Shaping an antibody against a Rhodoblastus receiver domain

The target comes from a Rhodoblastus response regulator receiver domain-containing protein: MSAICIIDDDCLIRLGIEMVLEDAGFRVRTFSSAAEFLQTGDFSDIDCILTDVEMPGGVTGLDLLAEMGGAAPACPIVVMTGKGEGSFRRAALALGARGYLEKPVPAPRLVAAVSDALRPAAPILAAE

The starting binder is an antibody Fv: VH: QITLKESGPTLVKPTQTLTLTCTFSGFSHDPDPPDSSWIRQPPGKALEWLASIYFRDYKMYNPSLKSRLTVTKDTSKNQVVLTMTNMDPVDTATYYCARILDAGLDYWGQGTLVTVSS VL: DIQMTQSPSSLSTSVGDRVTITCRASQDIDDYLAWYQQKPGKAPKLLIYDADNLQSGVASRFSGSGSGTDFTFTISSLQPEDVATYFCQQDNSSPYTFGQGTKLEIK

Modelled complex:
């Protein structure tokens, strides 16, 4: 019923992640930008958001994380970055990201990160 | 401290179905058994990954064995169960369960030898 | 499938020596490689993850390096308790394959 939302402007990356998560048994919805995602207006059927940091259209994954971090219903967010963009990790975690991944992400790391984000929040386990 | 223990039959006849159980102890916070993998090692050969199972029963299987494998969680018993159908003598191996932590398999059971022979 | 080839298959050396074991992947696996230690009759133990990160509680004499296809595991000064079989595993691409192992002994 509830879905994992993938937000990434690269269509091949979205498709690859979608295939991995669906093969693992997740239900998936995809978006090409944070702006497109925000236009939906109803987030009640979303279990977790997996978002790229840098996207065209003026709204970054970090902007989305800041916007959604205290919203009700609260939704865990896992952030993805390109290789060599490790400087975003600290900012993402400080904004409450439930996970941080560096692309290209191997299937087991992707499934594990999303699975962990779905766990009921233990105060320390989700932060590092 | 977290411990894992494999249990199940040690001798299986060809064509039978193997069922192995991994029991977790030493954790109390998570309502689910830990994310975990099943791995086997035939005598004198490399380890082989079989399957992984995650929170809410999300699963991954070794593609070459997928049609023969089923992995499930039993939250009430804090267990993970592996089923492997149509066993053959080449499936003789030590079978391990191991906990997945983000970057690897950080805790392993001591393993159980399963011999498949007529 | 990605083949993981370890070298050497066995090694015998003296306490205090530097030990080097290599692992070669048949395809680029970035740095998604782990090193495990297995003593006779015991479960494997994770030592190194993501090619060069030391697992918590593991002695600092153990280290890893490499990326792409060529990886190295090093023990800077061999200790008696390091007698074991060592093996690598890639988790870049399914199936997540292991090397055949390197048996380390003390002369």
């Amino acid at each position: 019923m509830s879905a994992i939302c993938i937000i990434d402007d690269d269509c091949l990356i979205r498709l690859g992640i979608e295939m991995v998560l669906e093969d693992a048994g997740f239900r998936v919805r995809t978006f090409s930008s944070a702006a497109e995602f925000l236009q939906t207006g109803d987030f009640s059927d979303i279990d977790c958001i997996l978002t790229d940091v840098e996207m065209p259209g003026g709204v970054t994954g970090l902007d989305l994380l800041a916007e959604m971090g205290g919203a009700a219903p609260a939704c865990p967010i896992v952030v993805m970055t390109g290789k060599g963009e490790g400087s975003f990790r600290r900012a993402a975690l400080a904004l409450g990201a439930r996970g941080y991944l560096e692309k290209p992400v191997p299937a087991p790391r992707l499934v594990a990160a999303v699975s962990d984000a779905l766990r009921p929040a233990a105060p320390i386990l989700a932060a590092e | 401290q977290i411990t894992l223990k494999e249990s199940g039959p040690t001798l299986v006849k060809p064509t039978q179905t193997l069922t192995l159980t991994c029991t977790f102890s030493g954790f109390s916070h998570d309502p689910d058994p830990p994310d975990s993998s099943w791995i086997r090692q035939p005598p004198g050969k490399a380890l082989e990954w079989l399957a992984s199972i995650y929170f809410r029963d999300y699963k991954m299987y070794n593609p070459s064995l997928k049609s023969r494998l089923t992995v499930t969680k039993d939250t009430s018993k804090n267990q993970v169960v592996l089923t492997m159908t149509n066993m053959d003598p080449v499936d003789t191996a030590t079978y391990y369960c191991a906990r997945i932590l983000d970057a690897g398999l950080d805790y392993w059971g001591q393993g159980t030898l399963v011999t498949v022979s007529s | 499938d990605i083949q993981m080839t370890q070298s050497p298959s066995s090694l015998s050396t003296s306490v205090g020596d530097r030990v080097t074991i290599t692992c070669r992947a048949s395809q680029d696996i970035d740095d998604y490689l782990a090193w495990y230690q297995q003593k006779p009759g015991k479960a494997p133990k994770l030592l190194i993850y993501d090619a060069d990160n030391l697992q918590s509680g593991v002695a600092s004499r153990f280290s890893g390096s490499g990326s792409g296809t060529d990886f190295t595991f090093t023990i800077s000064s061999l200790q008696p308790e390091d007698v074991a079989t060592y093996f690598c595993q890639q988790d870049n691409s399914s199936p997540y394959t292991f090397g055949q192992g390197t048996k380390l002994e003390i002369k």

Heavy and light chain residues carry the prefixes H: and L: and are numbered sequentially along each chain. Target residues have no prefix.

The site centers on a helical stretch where P108, V111 and A112 offer nonpolar surface, with R109 near one end and S115 and R119 toward the other. D23 through F26 form a neighboring patch. All structures and binding effects here are computed, so however reasonable they look, none has been measured. Each step mutates the template, meaning the best design so far.

1. Q: What does L:Y96L do? A: It is predicted to be very helpful, and it enters the template. Leucine rests against P108 as tyrosine did, and may suit the proline ring better. Elsewhere, H:D32 and H:P33 gain backbone hydrogen bonds with R119, and H:D32 adds a salt bridge to it, so some of the benefit may be indirect.

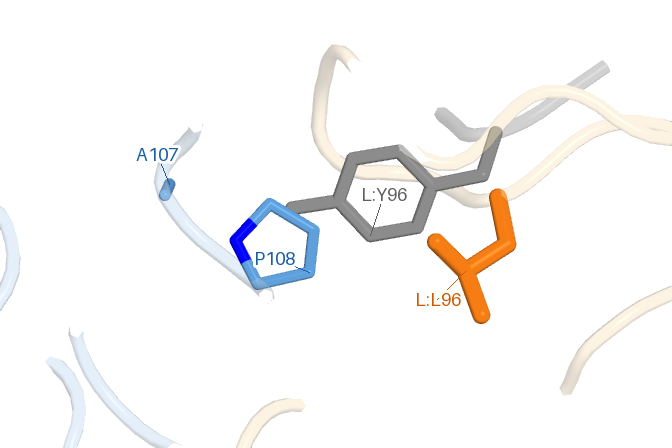
L:Y96L beside A107 and P108, with the old side chain gray, the new one orange and the target residues blue. Each close-up shows one of several predicted models, with close polar atoms joined by dashes; the discussion ignores those that don't recur across predictions.

2. Q: How does H:D35W fare? A: The prediction is strongly harmful, so the template stands. The aspartate hydrogen bonds to S115 and pairs with R119, despite the like charge of D116 nearby. The tryptophan cannot be placed reliably, but trading a small charged partner for a bulky neutral ring is a likely cause.

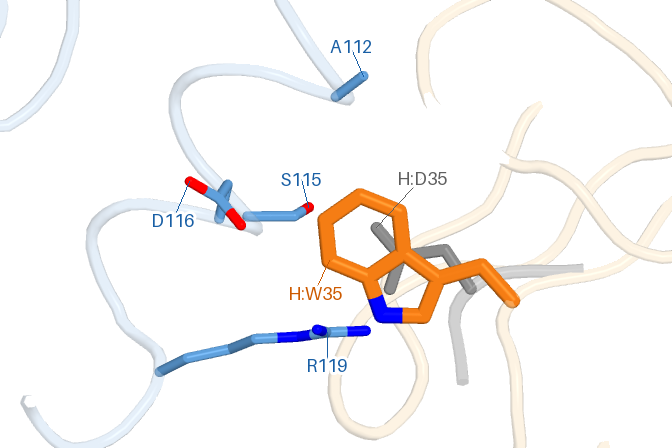
H:D35W with A112, S115, D116 and R119.

3. Q: What about H:S28P/H:D30P/L:N92H? A: This set is predicted to be harmful and is dropped. H:S28 grazed A126 and H:D30 formed a salt bridge with R119, whereas neither proline holds a steady contact. H:D32 also loses its backbone hydrogen bond with R119. L:H92 skims P106 through P108, like the asparagine. A looser hold on R119 may be responsible, though no mutation is tested alone.

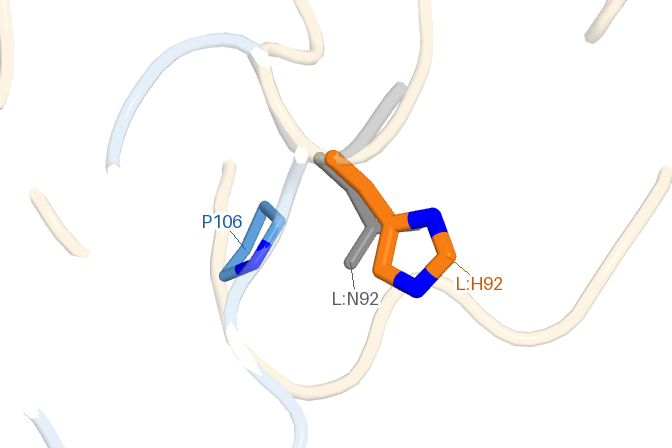
L:N92H next to P106.

4. Q: What comes of H:Y54W/H:Y58L/L:N92V? A: The combination is predicted to be very harmful and is left behind. H:W54 adds P108 to its neighbors, H:L58 leaves G25 for A24, V111 and S115 while keeping F26, and L:V92 settles against P106 with a backbone hydrogen bond to A107. However, H:D32 and H:P33 lose their links to R119. The extra nonpolar contact apparently fails to compensate, and the blame cannot be divided among the mutations.

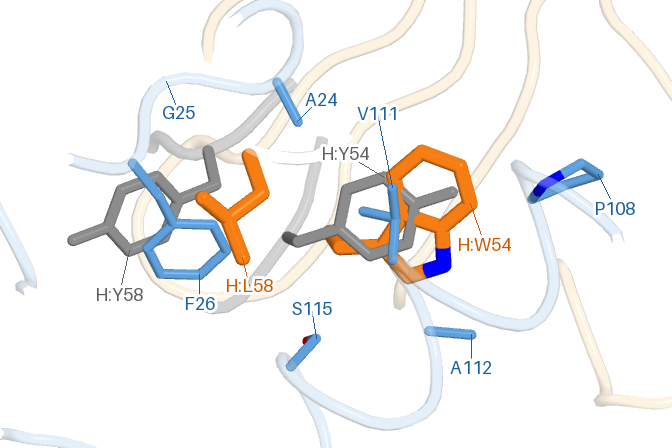
H:Y54W/H:Y58L among A24, G25, F26, P108, V111, A112 and S115.

5. Q: And H:Y54F on its own? A: It is predicted to be harmless, with no gain to change the template. Either ring lies against V111, A112 and S115, suggesting that the hydroxyl contributes little.

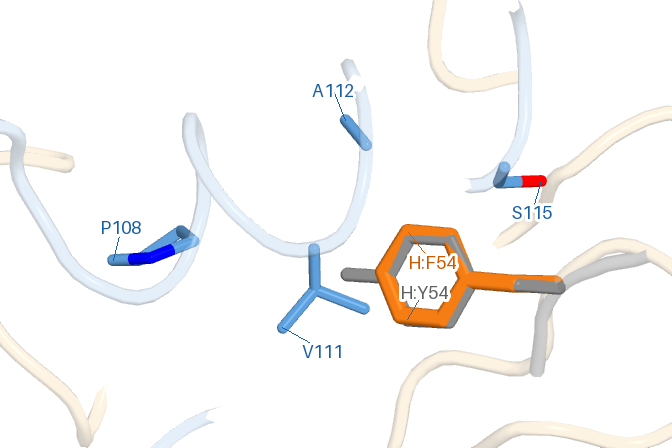
H:Y54F with P108, V111, A112 and S115.

6. Q: What happens with L:S94F? A: The mutation is predicted to be helpful and is carried forward. Serine only brushed P108, while phenylalanine covers both A107 and P108, probably burying more of this nonpolar surface. Meanwhile, H:M60 shifts from A107 and V111 to D23 and A24.

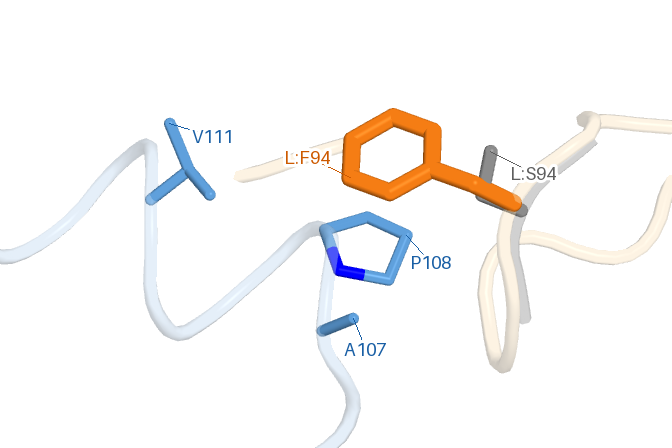
L:S94F near A107, P108 and V111.

7. Q: How does H:F55V/H:Y58H/L:D91Y compare? A: Predicted to be helpful, this set becomes the new template. H:V55 gives up P120 but keeps the backbone hydrogen bond with S115 and contact with L118 and R119. H:H58 stays against G25 and F26 and adds hydrogen bonds to S2 and the A24 backbone. L:Y91 exchanges a salt bridge with R109 for glancing contacts. In addition, H:R56 engages L118 and H:D30 meets P120, while H:K66 loses a salt bridge with D23. The new hydrogen bonds may outweigh the lost charge pairs, but the credit belongs to the whole set.

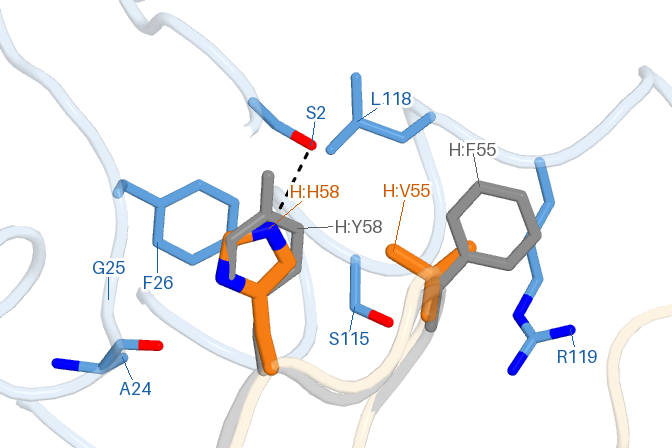
H:F55V/H:Y58H with S2, A24, G25, F26, S115, L118 and R119.

8. Q: What does L:Y91F change? A: The predicted effect is neutral, and tyrosine stays. Both rings merely graze P106, P108 and R109, so the hydroxyl seems dispensable. L:Y32 gains a hydrogen bond to the P104 backbone without evident benefit.

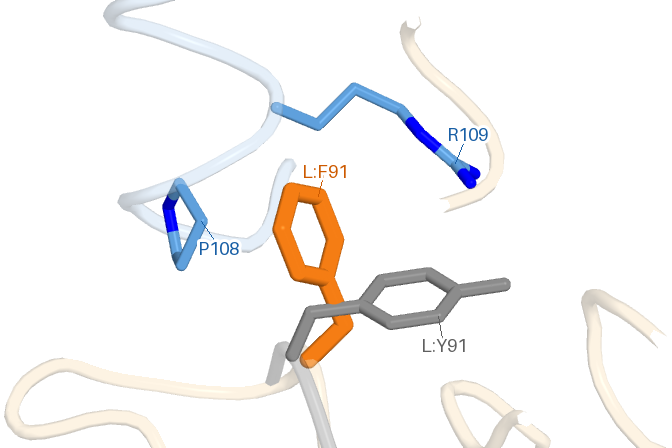
L:Y91F beside P108 and R109.

9. Q: How does H:I100A turn out? A: It is predicted to be harmless but no better, so the template holds. Isoleucine scarcely reached A112 and alanine has no stable contact, so there was probably little to lose. H:H29 picks up a hydrogen bond to the P120 backbone.

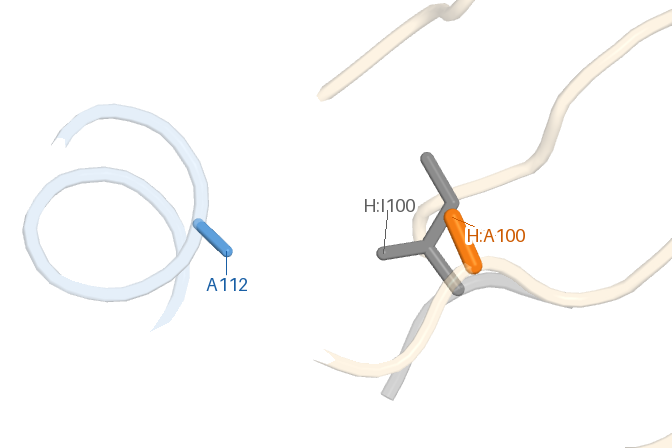
H:I100A near A112.

10. Q: What about H:L101F/L:Y91L/L:F94Y? A: Together they are predicted to be neutral, and none is kept. Neither H:L101 nor H:F101 engages the target steadily, L:L91 remains marginal, and L:Y94 preserves the contact with A107 and P108. H:D102 loses a backbone hydrogen bond with R109, at no apparent net cost.

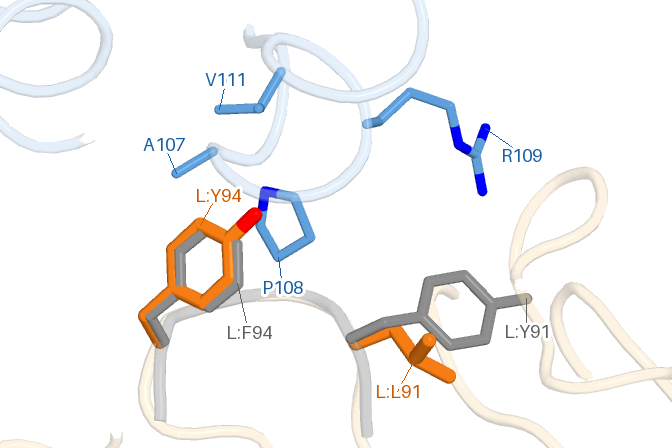
L:Y91L/L:F94Y with A107, P108, R109 and V111.

11. Q: What is the effect of L:Y91W? A: The swap is predicted to be harmless, leaving the template as it is. Even this larger ring only skims P106 and P108, and the faint touch on R109 disappears. H:K66 regains its salt bridge with D23 while H:D102 loses its bond with R109, changes that may offset each other.

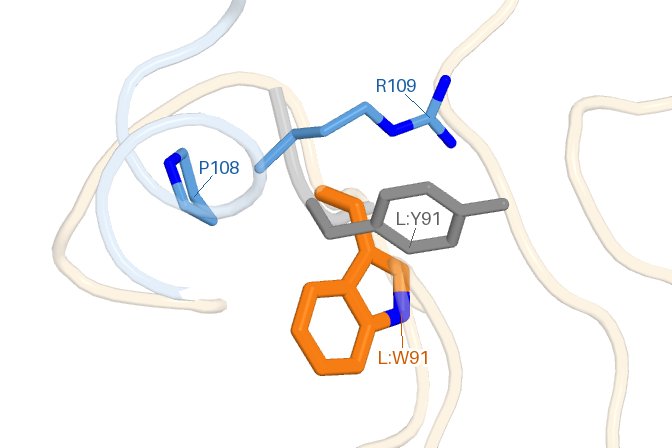
L:Y91W alongside P108 and R109.

12. Q: How does L:F94W fare? A: The prediction is neutral, so phenylalanine remains. Tryptophan keeps A107 and P108 and extends to V111. Phenylalanine may already cover the surface that matters.

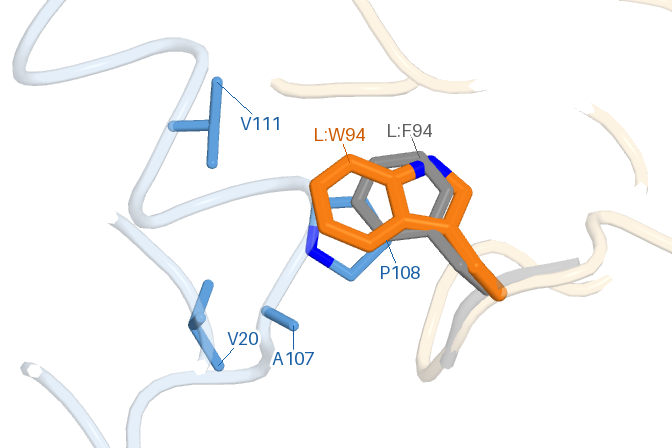
L:F94W with V20, A107, P108 and V111.

13. Q: What does L:S93T do? A: It is predicted to be harmless, without an advantage to carry forward. Threonine, like serine, sits at the fringe of P108, where an added methyl presumably buries little. The hydrogen bond from H:H29 to the P120 backbone appears here too.

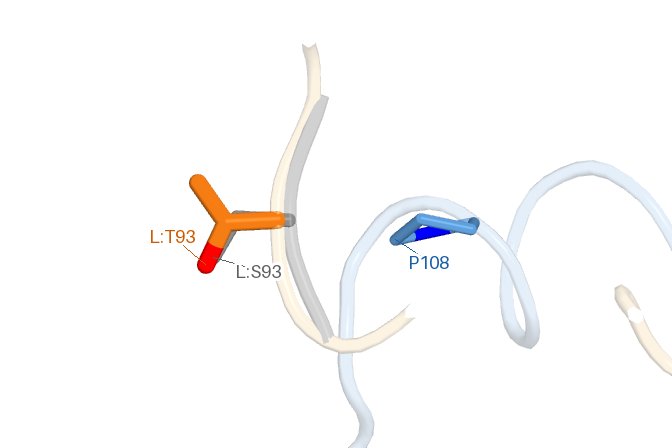
L:S93T next to P108.

14. Q: What happens with L:D30Y? A: This mutation is predicted to be neutral and is not adopted. The aspartate paired with K83 in the starting design but has no lasting contact in the template. Tyrosine leans on P104, a contact perhaps too peripheral to matter.

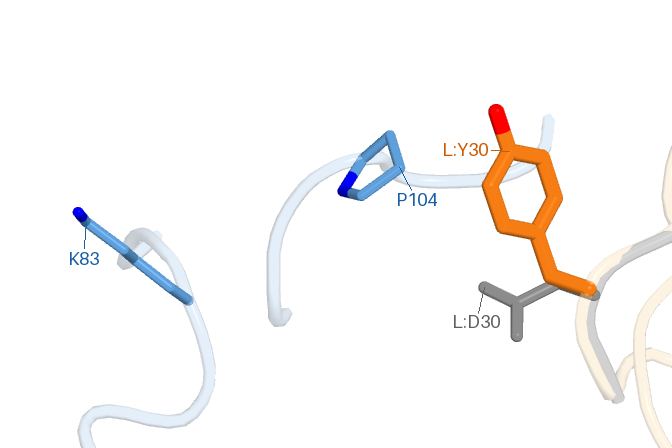
L:D30Y near K83 and P104.

The best design overall is the template from step 7, carrying H:F55V/H:Y58H/L:D91Y/L:S94F/L:Y96L. It is predicted to bind far better than the start, with a confidently modelled interface.

Its sequence is: VH: QITLKESGPTLVKPTQTLTLTCTFSGFSHDPDPPDSSWIRQPPGKALEWLASIYVRDHKMYNPSLKSRLTVTKDTSKNQVVLTMTNMDPVDTATYYCARILDAGLDYWGQGTLVTVSS VL: DIQMTQSPSSLSTSVGDRVTITCRASQDIDDYLAWYQQKPGKAPKLLIYDADNLQSGVASRFSGSGSGTDFTFTISSLQPEDVATYFCQQYNSFPLTFGQGTKLEIK

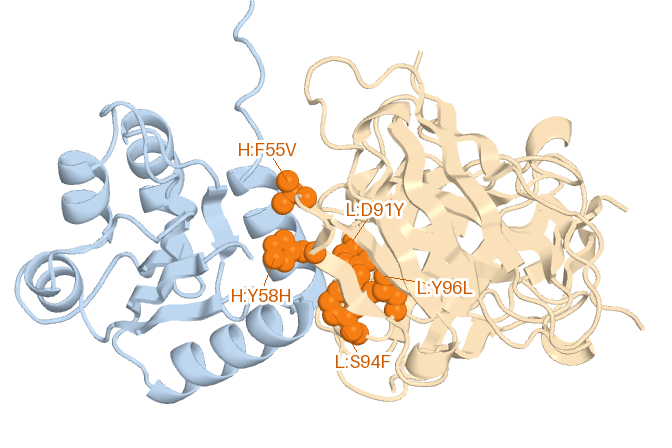
The final complex, with the target pale blue, the binder pale orange and the side chains that differ from the start as orange spheres.

So what does this target want? Around A107 and P108, the predictions favor nonpolar cover: leucine over tyrosine at L:96, and an aromatic ring at L:94, where phenylalanine, tryptophan and, within a combination, tyrosine perform alike. Against V111 and A112, either tyrosine or phenylalanine serves at H:54. Valine at H:55, beside L118, and a hydrogen-bonding histidine at H:58, near S2 and A24, are favored as part of a set with L:Y91.

The charged parts of the site meet opposite charges. H:D30 and H:D35 pair with R119, supported by backbone hydrogen bonds involving H:D32 and H:P33. L:D50 pairs with R109 and H:R56 with D47, though neither binder residue is varied here.

The predictions argue against tryptophan at H:35 and against combinations that loosen the heavy chain's hold on R119, even when they add nonpolar contact elsewhere. Further swaps at the margins, at L:30, L:91, L:93, H:100 and H:101, make little predicted difference among the variants tried.